Predicted effects of sequence changes in a nanobody directed at a DUF2591 domain-containing protein

The target was a DUF2591 domain-containing protein from Paraburkholderia fungorum.

Target sequence: MDAFIDCLIYLDVPAAEMTTVHVSPNETLEIQVGVGLKVAAVYKTLDGWIADPDCAYWYGREGDTRYIWASAEPGGLLFCGRVESSLWSGWLTVLCARLSLVLGREVHDAEM

Starting nanobody sequence: QVQLVESGGGLVQAGGSLRLSCGASGTGVSIIYMGWYRQASGKQRELVASITSSGKTQYADSVKGRFTISRDNAKNTVYLQMNSLKPEDTAVYYCKALILSGGRYAFYWGQGTQVTVSS

Predicted structure:
Amino acid sequence: MDAFIDCLIYLDVPAAEMTTVHVSPNETLEIQVGVGLKVAAVYKTLDGWIADPDCAYWYGREGDTRYIWASAEPGGLLFCGRVESSLWSGWLTVLCARLSLVLGREVHDAEM
Amino acid sequence: QVQLVESGGGLVQAGGSLRLSCGASGTGVSIIYMGWYRQASGKQRELVASITSSGKTQYADSVKGRFTISRDNAKNTVYLQMNSLKPEDTAVYYCKALILSGGRYAFYWGQGTQVTVSS
């Protein structure tokens, strides 16, 4: 069991990357699913997912021994929590990989 | 260069109140996330309270109902109102903020402010 750490990262998936709908009378209708829907689908695949109507949670909620939550902010996706260091490293790696896959681009720490 | 400036620490008797402030210096800066952390002597730093630009707040169980985090976007300042202080609240309090400045996002730490609660 490794040490618990305060987890905090901001990923470069801004709200402005939201829904784009293209409709043409003579072309195949293409509906791009909004970033929010793609992100929500990924969230549910991550270990520890907790269905909650108000917020995305993993492993627990604020006040619990282990928890991660997410908040969609205008410039990106904020993830906050407290879990073991090795859990955070693995969880974050999977999160970024799955987000990158569904979005068709690399998702980075916005600080970089 | 962006700097976080903490203020409001000091010595107070148990049961008293203090209000901490953390302001971001510079023009064109925005605080996206701010957390207050504290570190008592010989202990690990711990999250006390946080607030996001979307308004989500979080509190450590040990301070719920006594501390309130709030923000003033016009002043780029976040506050921690600390009521019913206990000797166990004695620590150095740090702010950590995610700041947008010049089109870039970065996390910054303040230098810390001492809070001492006497019994």

Both the structures and the binding effects described here were computed, not observed in experiments; residues are numbered sequentially along each chain as shown.

With isoleucine in place of Tyr105, in CDR3, the nanobody was predicted to grip the target far worse than the starting sequence, which therefore remained the parent sequence. Tyr105 had packed against Tyr10 and Ala110 of the target. The model gave no reliable placement for Ile105. Isoleucine is greasy but has no aromatic ring, and the loss of that ring against the target's Tyr10 may account for the drop.

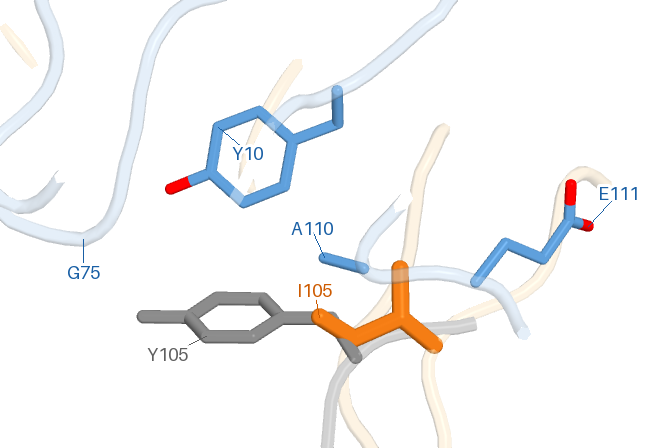
Close-up of isoleucine in place of Tyr105, with the old side chain in gray, the new one in orange, and target residues Tyr10, Gly75, Ala110 and Glu111 in blue. In every panel, a dashed line is a polar contact in that particular model; some don't hold up in repeat predictions, and the text doesn't count them.

The variant with arginine in place of Lys56 and isoleucine in place of Thr57, both in CDR2, was predicted to be affinity-enhancing, and it became the new parent sequence. Lys56 had packed on the target's Cys55 and Trp69 and formed a salt bridge with its Glu62. Arg56 kept all of these contacts and added a hydrogen bond to the target's Tyr57. Thr57 had made only marginal contact with Glu62, and Ile57 made none that was steady. Elsewhere, the backbone of Ser53 gained a hydrogen bond to Glu73, while Thr52 lost its packing on Trp69. Arginine keeps the positive charge and can form more hydrogen bonds than lysine, which probably suited this acidic spot, although the two replacements were not separated.

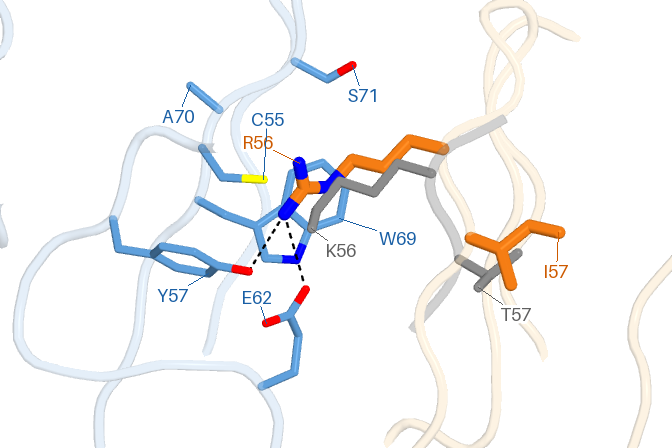
Close-up of arginine in place of Lys56 and isoleucine in place of Thr57, with target residues Cys55, Tyr57, Glu62, Trp69, Ala70 and Ser71.

Alanine in place of Ser54, in CDR2, was a likely setback by prediction, and the parent sequence was retained. Ser54 had bonded to the target's Glu73 through both its backbone and its side chain; Ala54 kept only the backbone bond. Thr52 gained packing on the target's Leu78, evidently without making up the difference. The missing hydroxyl group is the simplest explanation.

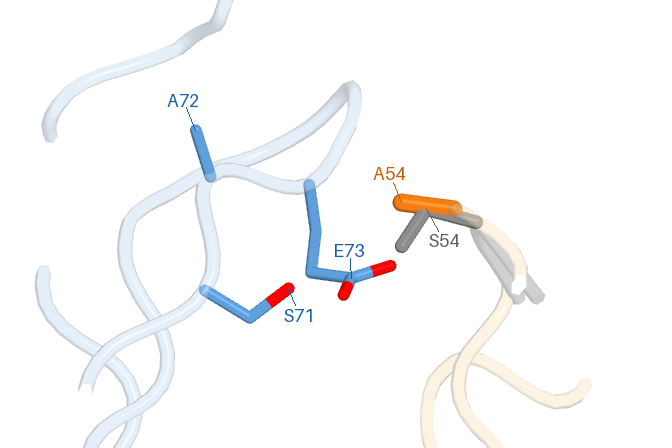
Close-up of alanine in place of Ser54, with target residues Ser71, Ala72 and Glu73.

Asparagine in place of Gln58, at the end of CDR2, was predicted to produce looser binding than the parent sequence, which stayed in place. Gln58 had packed on the target's Glu62 and Trp69 and formed hydrogen bonds to Tyr67 and Trp69. Asn58 kept the packing but exchanged both bonds for a single one to Glu62. Asparagine carries the same amide group on a shorter side chain, so it may not have reached as far.

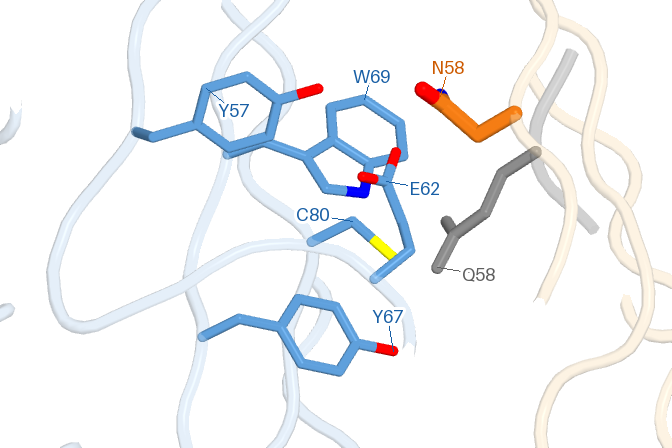
Close-up of asparagine in place of Gln58, with target residues Tyr57, Glu62, Tyr67, Trp69 and Cys80.

As a result of tyrosine in place of Ile32, in CDR1, much of the predicted affinity was lost, and the parent sequence was unchanged. Ile32 had packed on the target's Tyr10 and Glu73, whereas Tyr32 packed on Pro74 instead. Ser54 lost both of its hydrogen bonds to Glu73, and Tyr105 lost its contact with Ala110; Thr52 regained packing on Trp69. The larger side chain was probably too bulky for the place isoleucine had occupied, disturbing its neighbors.

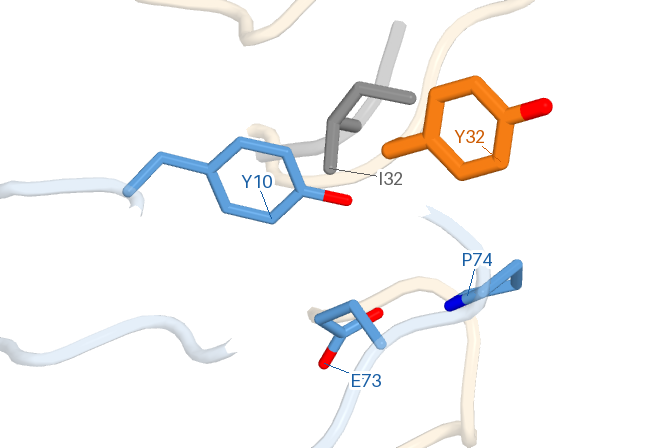
Close-up of tyrosine in place of Ile32, with target residues Tyr10, Glu73 and Pro74.

The interface after asparagine replaced Ser50, in CDR2, was predicted to be much more stable, and this variant became the parent sequence. The contacts do not explain so large a gain. Ser50 had made only slight contact with the target's Trp69; Asn50 made equally slight contact with Trp69 and Cys80, and Gln58 lost its packing on Trp69.

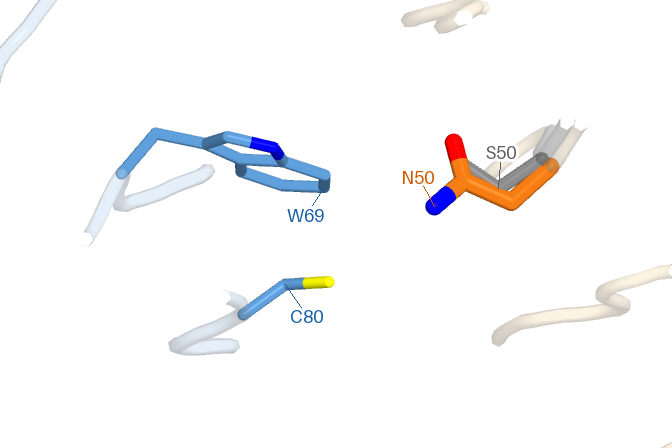
Close-up of asparagine in place of Ser50, with target residues Trp69 and Cys80.

With histidine in place of Gln58 and lysine in place of Phe107, in CDR3, the nanobody was predicted to grip the target far worse, and the parent sequence was kept. His58 still packed on the target's Glu62 and gained a hydrogen bond to it, but the bonds from Gln58 to Tyr67 and Trp69 disappeared. Phe107 had packed on Leu8 and Glu111, with a backbone hydrogen bond to Glu111. Lys107 kept contact with Leu8, adding a side-chain bond to that residue's backbone, but lost Glu111. New contacts from Tyr33 to Trp69 and Cys80, and from Asn50 to Glu62, did not rescue the prediction. This pair alone could not show which replacement did the harm.

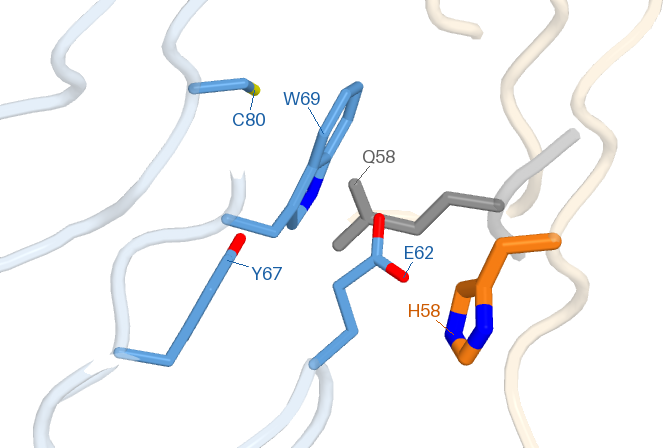
Close-up of histidine in place of Gln58, from the variant that also carried lysine at position 107, with target residues Glu62, Tyr67, Trp69 and Cys80.

Histidine in place of Gln58 alone was also predicted to be strongly affinity-reducing, and the parent sequence stood. His58 packed on the target's Glu62 but formed neither of glutamine's hydrogen bonds to Tyr67 and Trp69. Arg56 gained packing on Tyr57, while Gln44, in the framework, lost a hydrogen bond to Arg82. Loss of the two bonds at position 58 is a reasonable explanation. Histidine was thus enough for a large predicted loss by itself, leaving the effect of Lys107 unresolved.

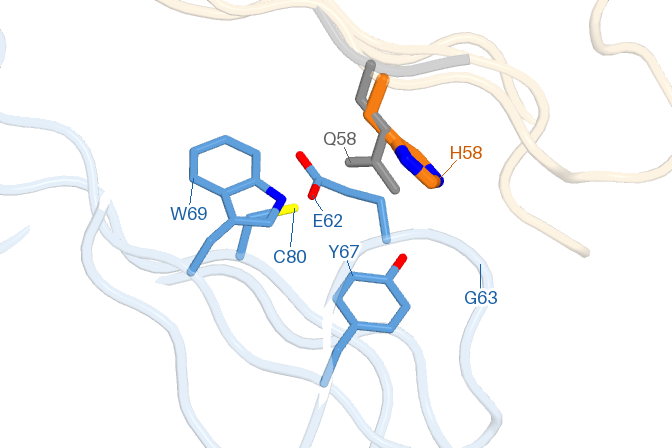
Close-up of histidine in place of Gln58 as a single replacement, with target residues Glu62, Gly63, Tyr67, Trp69 and Cys80.

Tryptophan in place of Phe107 was a likely improvement by prediction, and it was carried forward as the parent sequence. Phe107 had packed on the target's Leu8 and Glu111; Trp107 packed on Leu8, Ile9 and Leu78, and its backbone kept the hydrogen bond to Glu111. The larger aromatic surface probably covered more of this greasy patch.

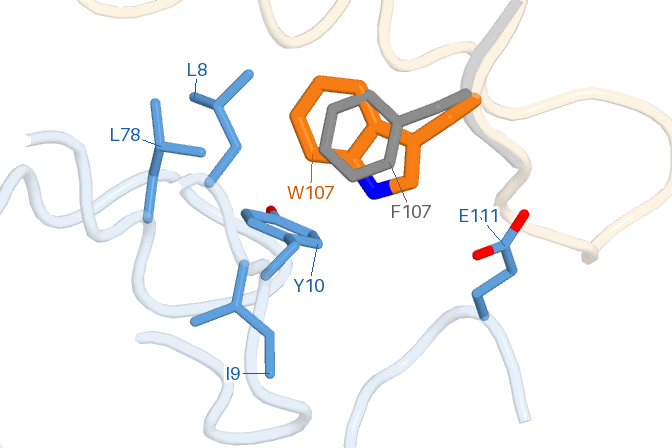
Close-up of tryptophan in place of Phe107, with target residues Leu8, Ile9, Tyr10, Leu78 and Glu111.

Proline in place of Thr52, in CDR2, was predicted to produce much looser binding than the parent sequence, which was retained. Thr52 had packed on the target's Trp69 and Leu78 and formed a hydrogen bond to Glu73. Pro52 kept only the packing on Leu78, and Ile32 lost its contact with Glu73. Proline lacks threonine's hydroxyl group, which may explain part of the loss.

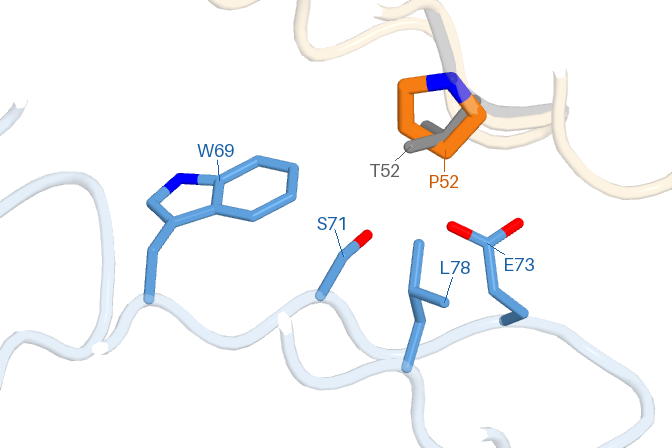
Close-up of proline in place of Thr52, with target residues Trp69, Ser71, Glu73 and Leu78.

As a result of methionine in place of Leu98, in CDR3, predicted affinity was neither gained nor lost, and the parent sequence was left as it was. Both side chains packed on the target's Tyr10. They are similar in size and both nonpolar, which fits the even result.

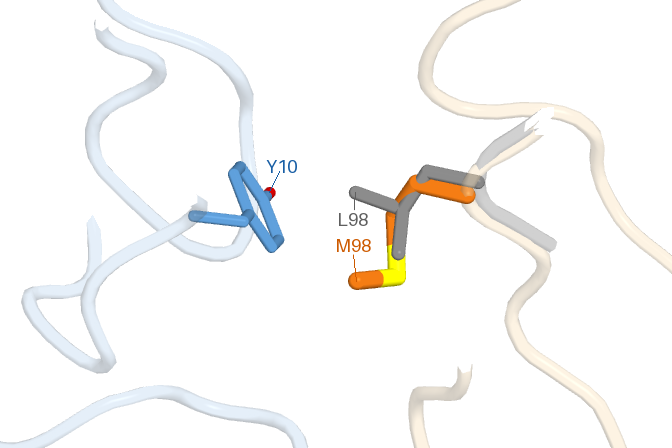
Close-up of methionine in place of Leu98, with target residue Tyr10.

The interface after leucine replaced Trp107 was predicted to be far less stable, and the parent sequence was kept. Trp107 had packed on the target's Leu8, Ile9 and Leu78, with a backbone hydrogen bond to Glu111; Leu107 only grazed Leu8 and Glu111. Ile32 also lost Glu73, and Lys96 lost Leu8, while Tyr33 gained Cys80. Leucine is nonpolar too, but it is smaller and has no ring, so it probably left much of the patch uncovered.

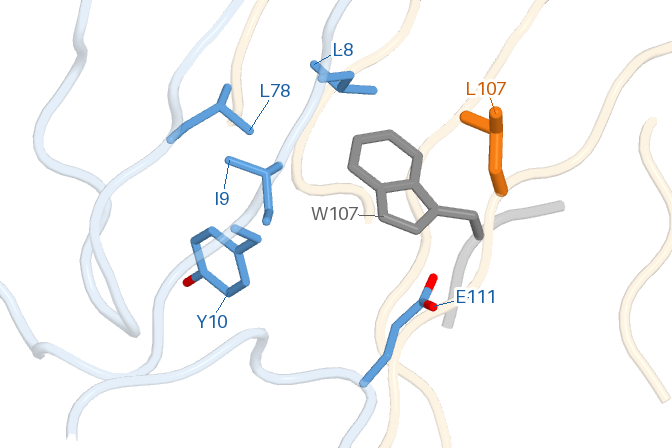
Close-up of leucine in place of Trp107, with target residues Leu8, Ile9, Tyr10, Leu78 and Glu111.

With valine in place of Tyr33, in CDR1, and alanine in place of Ser53, in CDR2, the nanobody was predicted to grip the target far worse, and the parent sequence remained. Tyr33 had packed on the target's Leu8 and Leu78, and Ser53 had formed a hydrogen bond to Glu73. Neither new side chain could be placed with confidence. Valine is smaller than tyrosine and alanine has no hydroxyl group, so either could have contributed.

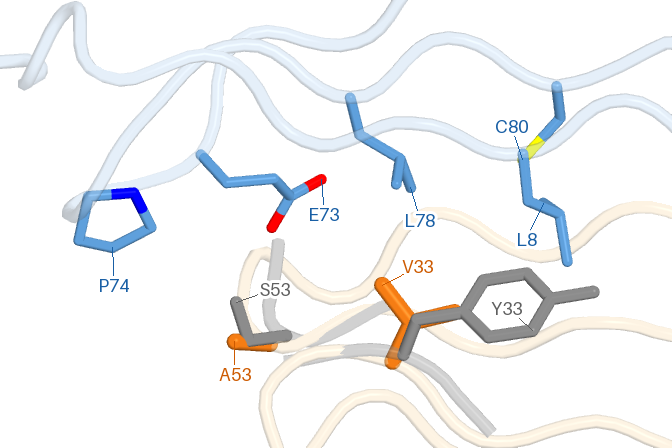
Close-up of valine in place of Tyr33 and alanine in place of Ser53, with target residues Leu8, Glu73, Pro74, Leu78 and Cys80.

The variant with tyrosine in place of Arg56 and isoleucine in place of Tyr105 was predicted to be strongly affinity-reducing, and the parent sequence was not replaced. Arg56 had formed a salt bridge with the target's Glu62, bonded to Tyr57 and packed on Trp69; Tyr105 had packed on Tyr10 and Ala110. Neither new residue had a dependable modelled position. Tyrosine cannot supply arginine's positive charge, but Ile105 had already been predicted to be damaging alone, so the share due to Tyr56 is unknown.

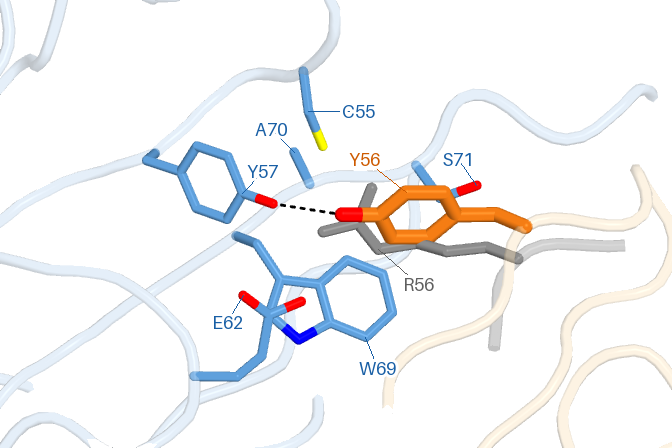
Close-up of tyrosine in place of Arg56, with target residues Cys55, Tyr57, Glu62, Trp69, Ala70 and Ser71.

Serine in place of Asn50 together with aspartate in place of Ser54 was a likely setback, and a large one by prediction; the parent sequence was retained. Asn50 had made only slight contact with the target's Trp69 and Cys80, whereas Ser54 had formed hydrogen bonds to Ser71 and Glu73. The new contacts could not be modelled reliably. Aspartate would bring a negative charge towards the acidic Glu73, a plausible source of repulsion, but the return to Ser50 also undid a replacement that had been predicted to help.

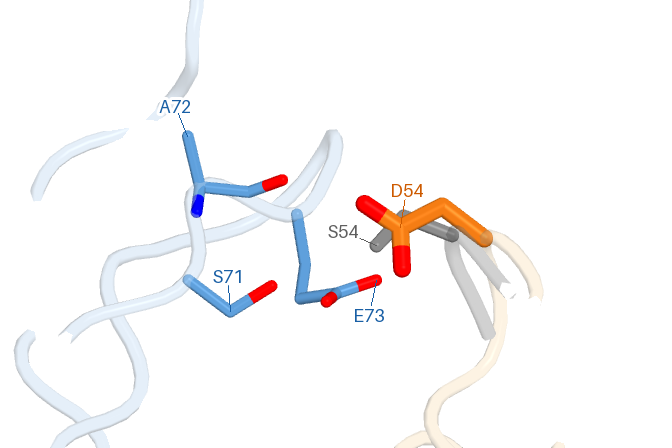
Close-up of aspartate in place of Ser54, with the variant laid onto the earlier design's pose and target residues Ser71, Ala72 and Glu73.

Leucine in place of both Tyr33 and Lys96, the latter in CDR3, was predicted to produce much looser binding than the parent sequence, which was kept. Tyr33 had packed on the target's Leu8 and Leu78, but Leu33 reached only Leu78. Position 96 packed on Leu8 before and after. Gln58 gained packing on Trp69 as Thr52 lost it. The smaller, ringless side chain at position 33 may have mattered, but the pair does not settle it.

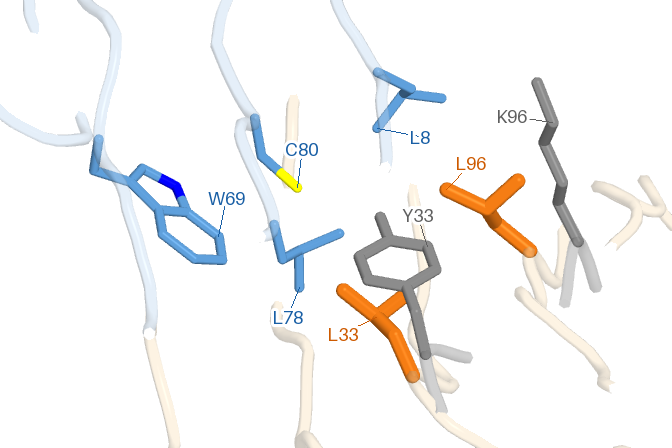
Close-up of leucine in place of Tyr33 and of Lys96, with target residues Leu8, Trp69, Leu78 and Cys80.

The best predicted design was therefore the variant that introduced Trp107, which also carried Asn50, Arg56 and Ile57. It was predicted to bind far better than the starting sequence.

Best predicted nanobody sequence: QVQLVESGGGLVQAGGSLRLSCGASGTGVSIIYMGWYRQASGKQRELVANITSSGRIQYADSVKGRFTISRDNAKNTVYLQMNSLKPEDTAVYYCKALILSGGRYAWYWGQGTQVTVSS

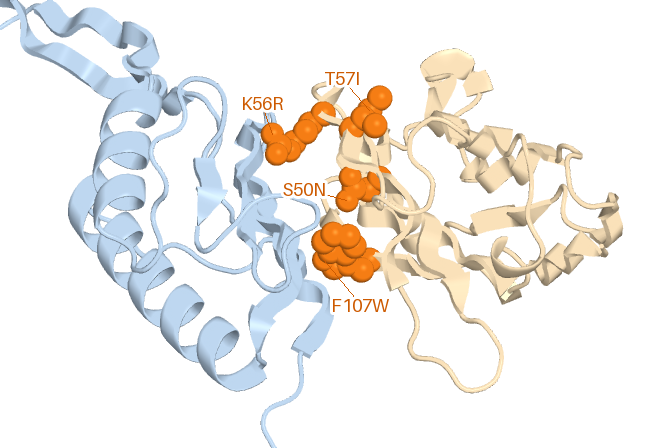
The whole complex, with the target in pale blue, the nanobody in pale orange, and the side chains that differ from the start shown as orange spheres.

Taken together, the predictions favor a binder that matches a greasy, aromatic strand surface bordered by acidic residues. Around the target's Leu8, Ile9 and Leu78, position 107 favored a large aromatic side chain: tryptophan ranked above phenylalanine, and leucine fell far behind. Near Tyr10, position 105 favored tyrosine over isoleucine, position 32 favored isoleucine over the bulkier tyrosine, and position 98 accepted either leucine or methionine. Facing Glu73, serine at position 54 and threonine at position 52 were favored, each able to form a hydrogen bond through its side chain. At position 58, glutamine was favored for its bonds to Tyr67 and Trp69; asparagine and histidine both lost them. Arginine at position 56 matched the acidic Glu62, though its benefit was never separated from that of Ile57. Asparagine at position 50 was strongly favored for reasons the contacts do not reveal. Positions 33, 53 and 96 were changed only in pairs, so their individual needs remain uncertain. The predictions advise against shrinking the aromatic side chains at positions 105 and 107, removing the hydrogen-bonding groups that face Glu73, and, more tentatively, placing negative charge beside it.